# Substitutions in a nanobody designed against a DUF1492 domain-containing protein

The target was a DUF1492 domain-containing protein from Bacillota.

Target sequence: MTKQELSQLYYLNREIEQLKNRITELECVATSTSSRITGMPHALGISDKVGKYAAEIADLKELLDLNLKKCFYELNRLNRYIESIDNSEMRMILSLRYINGLSWEQVAASISPYATEDSIRMRHNRYLREH

Starting nanobody (VHH), numbered sequentially along the chain: QVQLVESGGGLVQPGGSLRLSCVASGFIFSIYPMNWFRQAPGKEREFVAGVSIVGGTTYYADSVKGRFTVSRDDAKNTVYLQMNSLKPEDTGVYYCKRGGIGGGPGLWGQGTQVTVSS

A model of the two together, with the target as the first chain:
């Protein structure tokens, strides 16, 4: 598995959060528009806009669901890759970094009281180059 | 808003037990690894335990292996830390952290105090 594939996970996670935020924003706007329908009438234009918000929200929710499934697929693939690694310390390093989301400093501290951030990162980079 | 709220800390005697909870809101909990860290006064935060999203795989610092158990309940947006056989060196503020997928930045909670003292 490459650094490029790991970067894909990062961008996928960010896209998922952006979709969630966009859905929340539109739901807020749609609720405000529906409340104004009960006030001074802007009749046909307001009804059309509420329908457009509902359709966009549904489309974004479907896209969010697809991206969540892709995220779980990619994380399962990453987990299977790490489980296939013979060296148990390398499995731990990659799991803590890429599955548990620790910084390189935190990974080093978790592996050994004598491991340094630089030593762990160098071992990680060497492993990915050779495999 | 995006939040992590820890609870369950307190004062306990050596050898005692505590169960910490961290309730998450404002994000899709099920796609994030969740971690516990602790900080003793005058020291840096250190990793304690973490749980992944896939199969619930768990990870522990050597100093807590066999004594602490981390778990998650995605239906309740909650991660737990069961702490048994507590020692004075376990004293500190315990933080819940949402891990960053693919090496991204994490999100920290406010912390809950754990004090182990006779």
């Amino acid at each position: 598995m490459t650094k490029q594939e790991l970067s894909q996970l990062y961008y996928l996670n960010r896209e998922i959060e952006q979709l969630k935020n966009r859905i929340t924003e539109l739901e807020c706007v749609a609720t405000s528009t529906s409340s104004r329908i009960t006030g001074m009438p802007h009749a046909l234009g307001i009804s059309d806009k509420v329908g457009k918000y509902a359709a966009e929200i549904a489309d974004l929710k479907e896209l969010l669901d697809l991206n969540l499934k892709k995220c779980f697929y990619e994380l399962n693939r990453l987990n299977r890759y790490i489980e296939s690694i013979d060296n148990s310390e390398m499995r731990m390093i990659l799991s803590l970094r890429y599955i548990n989301g620790l910084s390189w400093e935190q990974v080093a501290a978790s592996i050994s009281p004598y491991a340094t951030e630089d030593s762990i990162r160098m071992r990680h980079n060497r492993y990915l180059r050779e495999h | 808003q995006v939040q992590l709220v820890e609870s369950g800390g307190g004062l306990v005697q050596p050898g005692g037990s505590l169960r910490l909870s961290c309730v998450a809101s404002g994000f899709i909990f099920s796609i994030y690894p969740m971690n516990w860290f602790r900080q003793a006064p005058g020291k840096e935060r250190e990793f304690v335990a973490g749980v992944s999203i896939v199969g619930g795989t768990t990870y522990y610092a050597d100093s807590v292996k066999g004594r602490f158990t981390v778990s998650r309940d995605d239906a309740k947006n909650t991660v737990y830390l069961q702490m048994n056989s507590l020692k004075p060196e376990d004293t500190g503020v315990y933080y819940c952290k949402r891990g960053g997928i693919g090496g991204g930045p994490g999100l920290w909670g406010q912390g809950t105090q754990v004090t182990v003292s006779s």

All structures and effects on binding described here were inferred by computation, and none was observed experimentally.

## The CDR loops against the target helices

The first design introduced I53M/Y59L/I101L. In the binder's CDR2, Ile53 had packed against target Phe72 and Leu75, while Tyr59 had hydrogen-bonded to target Ser95 and touched Ser95, Leu96 and Asn100. In CDR3, Ile101 had rested on target Leu9 and Leu75. Predicted affinity rose sharply, and this design became the template, the best so far and the basis for further substitutions.

Met53 now reached target Leu9, and Leu101 lay against target Tyr10. Leu59 gave up the hydrogen bond but kept the packing and added target Met92, suggesting that an aliphatic side chain suited this largely nonpolar patch. Elsewhere, binder Thr57 gained a hydrogen bond to target Asn79, and binder Tyr32 lost one to target Asn13. The gain could not be assigned to any single substitution.

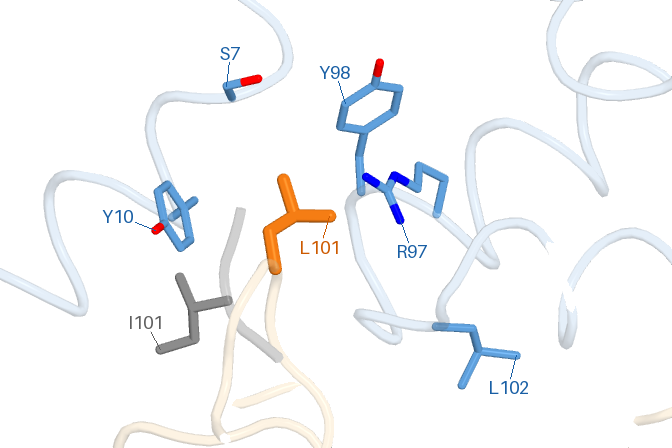
I101L near target Tyr10, Arg97 and Tyr98, with the old binder laid onto the new pose, the old side chain in gray, the new one in orange and target residues in blue. Only one of the repeated predictions is pictured each time, with dashes for its possible hydrogen bonds; the text counts only contacts that most of the models share.

The next design carried Y32N/P33H in CDR1. Tyr32 had packed against target Glu17 and hydrogen-bonded to it, and Pro33 had touched target Asn100. The pair was predicted to destabilize the complex severely, and no reliable binding arrangement emerged. Asparagine may have been too short to reach Glu17, or replacing the rigid proline may have altered the loop.

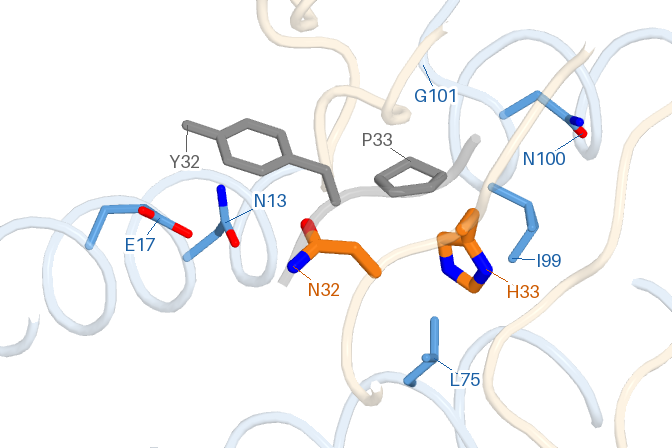
Y32N/P33H, shown with target Asn13, Glu17, Ile99 and Asn100.

L101Y placed an aromatic ring in CDR3, where the template's leucine touched target Tyr10. Predicted affinity was essentially unchanged, and leucine was retained. Tyr101 also packed against Tyr10, while binder Tyr32 lost its packing on target Glu17. The position apparently had room for a larger side chain but gained nothing from it.

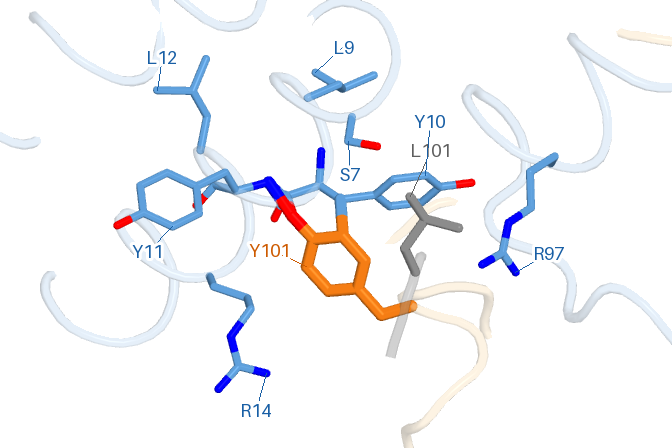
L101Y among target Leu9, Tyr10, Arg14 and Arg97.

## CDR2 and the surface around target Ile99

S30A/G50H altered Ser30 in CDR1, which had no consistent target contact, and Gly50 in CDR2, which only grazed target Asn100. Predicted affinity fell steeply, and the binder could not be placed with confidence. Crowding by the histidine ring was a plausible cause, although a contribution from S30A could not be excluded.

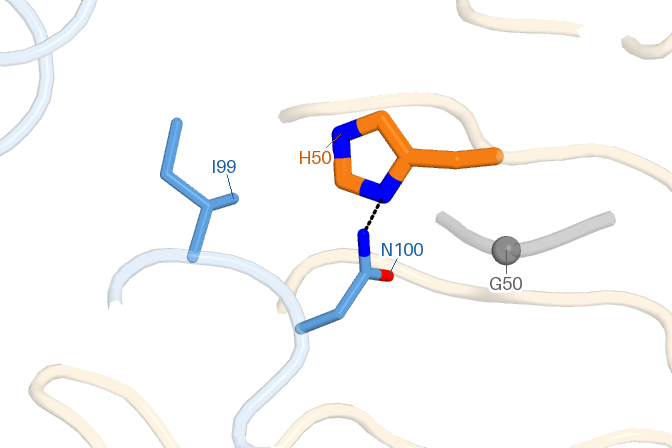
G50H beside target Ile99 and Asn100.

G50R then replaced the same glycine next to target Asn100, with no accompanying change. This too was predicted to be strongly destabilizing, leaving no dependable model of the complex. Both results at position 50 were consistent with too little space for a bulky side chain, whether a ring or a long, charged chain.

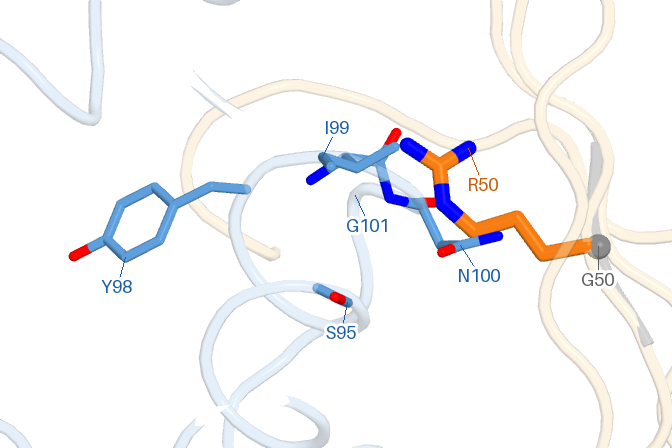
G50R near target Ser95, Ile99 and Asn100, with the variant laid onto the earlier design's pose.

Another design combined S52I/V54G/L101F. In the template, Ser52 contacted target Leu75, Val54 contacted target Phe72 and Leu101 contacted target Tyr10. A large fall in predicted affinity followed, and the binding orientation was uncertain. Because tyrosine had been tolerated at position 101, the CDR2 substitutions were the likelier causes. Gly54 removed a hydrophobic side chain, and the branched Ile52 may have crowded its site.

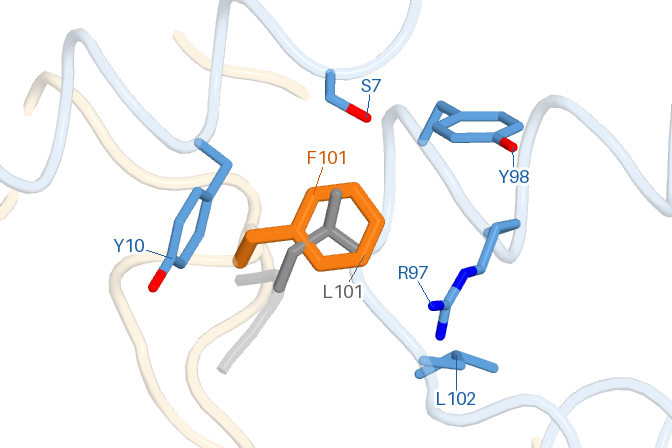
L101F, shown with target Tyr10, Arg97, Tyr98 and Leu102.

## CDR1 and CDR2 along the helical face

I28Q put a polar amide in CDR1, where isoleucine had packed against target Lys20. The substitution was predicted to destabilize the complex markedly, and no convincing pose was found. Lysine has a long hydrocarbon stem beneath its charged tip, and this part of the target probably favored a nonpolar partner.

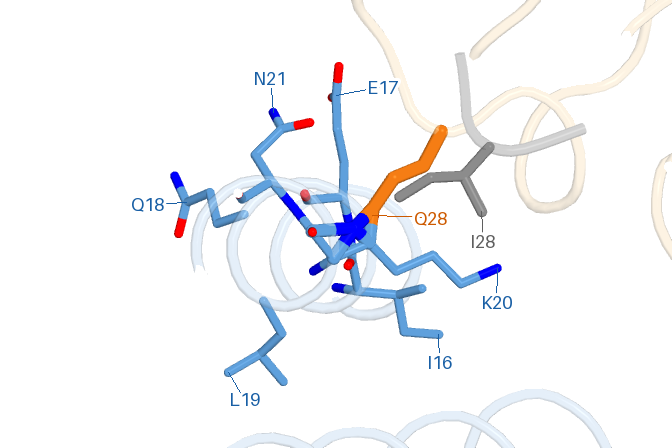
I28Q facing target Ile16, Glu17 and Lys20.

S52G removed the small CDR2 side chain that lay against target Leu75. Predicted affinity fell, though less than with I28Q. Gly52 made only a marginal contact with target Ile99. Binder Ile28 picked up target Leu64, while binder Ile31 lost its packing on target Glu17. Serine may have filled a small space beside Leu75, or glycine may have made the loop too flexible.

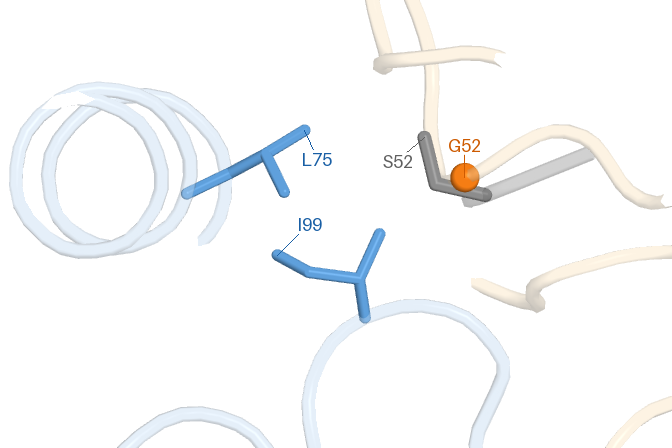
S52G with target Leu75 and Ile99.

Y32S/G99T changed CDR1 and CDR3 together. Tyr32 had supplied packing and a hydrogen bond to target Glu17, and Gly99 had lightly brushed target Asn100 and Gly101. Predicted affinity dropped greatly, the modelled binder had no trustworthy position, and the template was kept. Serine, like asparagine, was probably too short to replace Tyr32, but threonine could also have crowded the target loop. Neither design that removed Tyr32 tested its loss alone.

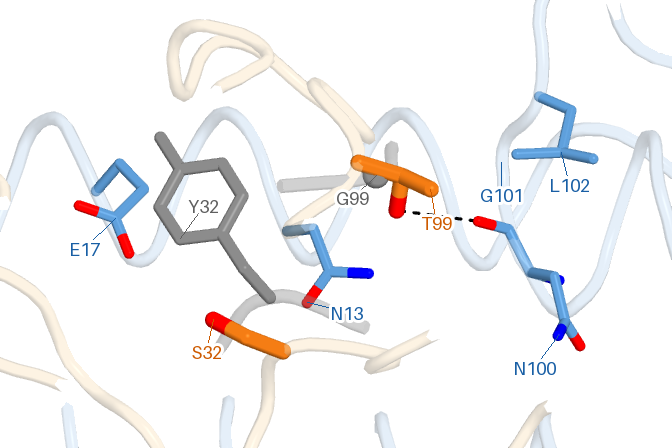
Y32S/G99T near target Asn13, Glu17, Asn100 and Gly101.

V54M lengthened the CDR2 side chain that rested on target Phe72. It was predicted to stabilize the complex and was carried into a new template. Met54 kept the Phe72 contact and extended to target Leu68, while binder Ile31 exchanged packing on target Glu17 for packing on Asn13. The longer, flexible methionine probably covered more of this hydrophobic helix surface than valine could.

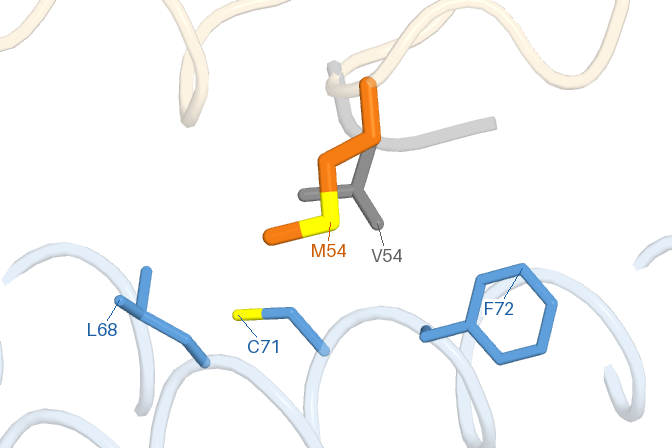
V54M against target Leu68, Cys71 and Phe72.

I28L revisited CDR1, where isoleucine in the current template touched target Glu17 and Lys20. Predicted affinity rose again, and this design became the template. Leu28 itself packed only against Lys20, but binder Tyr32 regained its hydrogen bond to target Asn13, and binder Leu101 also came to touch Asn13. The direct contacts of Leu28 did not explain the gain. Moving the side-chain branch while preserving hydrophobicity may have let neighboring residues settle more favorably.

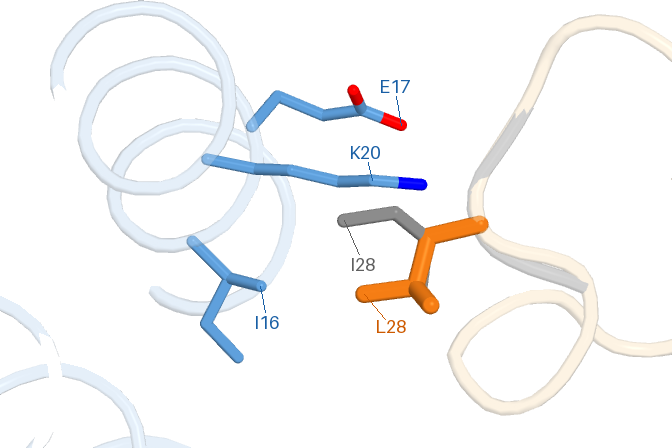
I28L alongside target Ile16, Glu17 and Lys20.

## The target Asn100 region and the edges of the interface

N35H replaced the asparagine at the end of CDR1, which had hydrogen-bonded to both the backbone and the side chain of target Asn100. The predicted result was a pronounced destabilization, with no well-defined binding mode. Histidine can also form hydrogen bonds, but its larger, rigid ring probably fitted poorly in the space occupied by the amide.

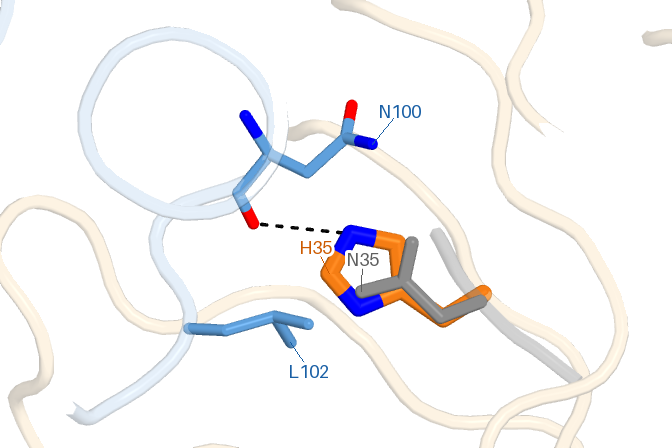
N35H next to target Asn100 and Leu102.

F27H/T57S altered Phe27 in CDR1, which had only a faint contact with target Glu17, and Thr57 in CDR2, which hydrogen-bonded to target Asn79. Predicted affinity rose, and both substitutions entered the template. His27 packed against target Lys20, and Ser57 preserved the hydrogen bond to Asn79. Binder Leu28 added contacts with target Ile16 and Glu17, whereas binder Tyr32 lost its hydrogen bond to Asn13 and its packing on Asn13 and Glu17. Closer packing by residues 27 and 28 may have outweighed those losses, but the effects of the two substitutions were not separated.

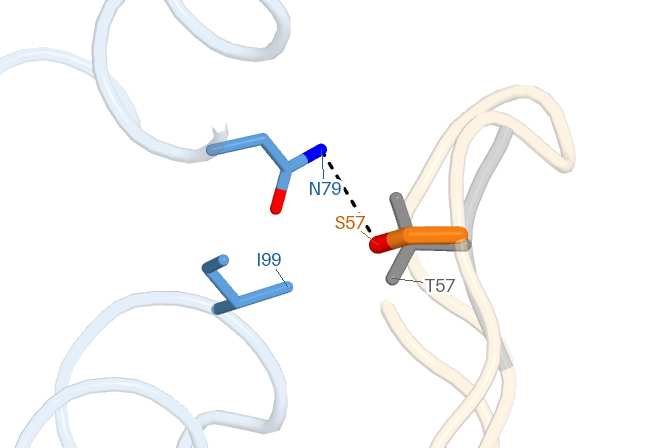
T57S with target Asn79 and Ile99.

N35I/G100Q changed binder Asn35, the hydrogen-bonding partner of target Asn100, together with binder Gly100 in CDR3, whose backbone bonded to that of target Gly101. The predicted stability of the complex stayed about the same, so the template stood. Ile35 packed against target Asn100 and Leu102, Gln100 kept the backbone hydrogen bond, and the backbone of binder Gly102 gained one to target Arg97. These contacts may have offset the loss of the Asn35 hydrogen bonds. If so, the histidine result reflected poor fit more than an absolute need for asparagine.

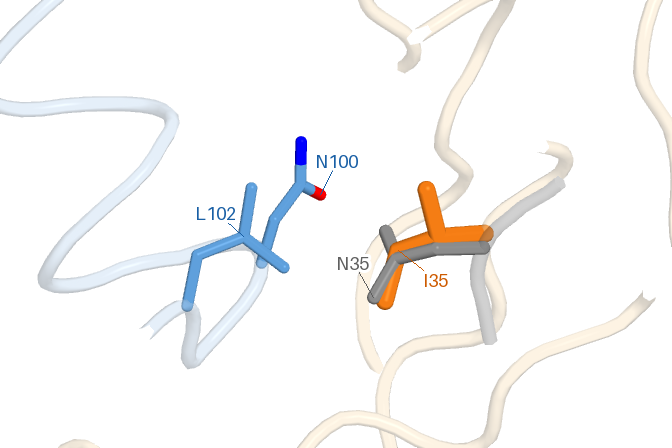
N35I, shown with target Asn100 and Leu102.

L28K introduced a positive charge where the template's leucine lay across target Ile16, Glu17 and Lys20. Predicted affinity fell substantially. The binder shifted, leaving Lys28 in only slight contact with Lys20. Binder Ile31, Met53 and Met54 lost their packing on target Asn13, Leu9 and Cys71, respectively. Repulsion from Lys20 may have contributed, but the similar outcome with neutral glutamine pointed to loss of nonpolar packing as the shared cause.

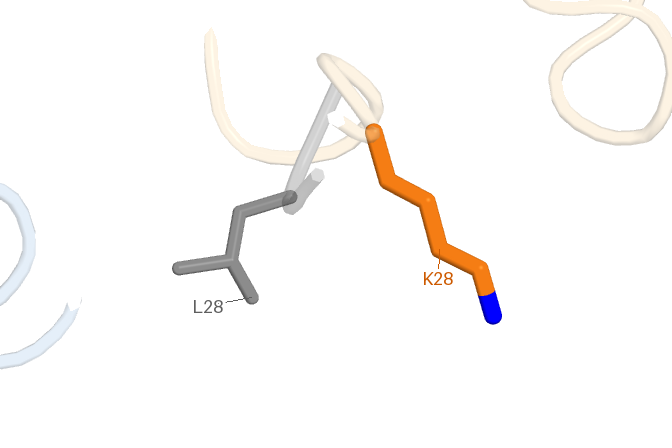
L28K, with the old binder laid onto the new pose and no target residue near enough to be drawn.

## The interface as a whole

The best design overall carried F27H/I28L/I53M/V54M/T57S/Y59L/I101L. Its predicted affinity was far above that of the starting nanobody, and its interface was modelled with confidence.

Final nanobody sequence: QVQLVESGGGLVQPGGSLRLSCVASGHLFSIYPMNWFRQAPGKEREFVAGVSMMGGSTLYADSVKGRFTVSRDDAKNTVYLQMNSLKPEDTGVYYCKRGGLGGGPGLWGQGTQVTVSS

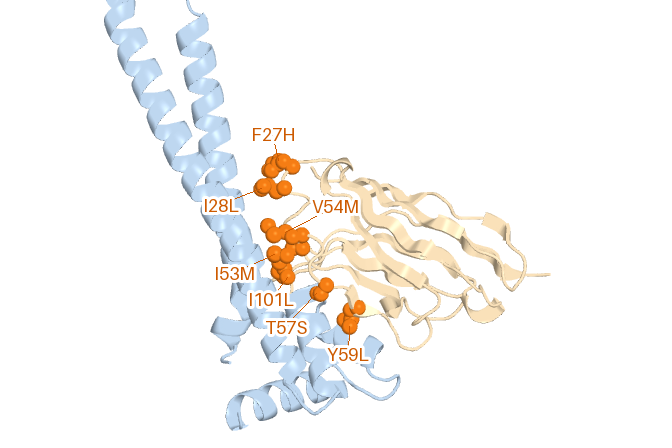
The whole final complex, with the target in pale blue, the binder in pale orange and the side chains that differ from the start as orange spheres.

The predictions favored hydrophobic side chains spread across the target's helices. Binder position 28 was best served by leucine, lying on target Ile16, Glu17 and Lys20, and position 54 by methionine, covering target Leu68, Cys71 and Phe72. Met53 against target Leu9 and Cys71, Leu59 against target Met92 to Asn100, and Leu101 against target Leu9 and Tyr10 were favored as a group, with tyrosine an equal alternative at 101. Binder Ile31 and Pro33 and the framework residues Phe37 and Phe47 added further packing.

Hydrogen bonds in the favored model ran from binder Tyr32 to target Glu17, Asn35 to Asn100, Ser57 to Asn79 and Lys97 to Gln106, and from the backbone of binder Gly100 to that of target Gly101. Position 35 also accepted isoleucine when paired with G100Q. The predictions favored keeping glycine at binder position 50 and serine at 52, and they argued against glutamine or lysine at 28, histidine at 35 and bulky side chains at 50. Shortening Tyr32 was also disfavored, although that evidence came only from combined substitutions.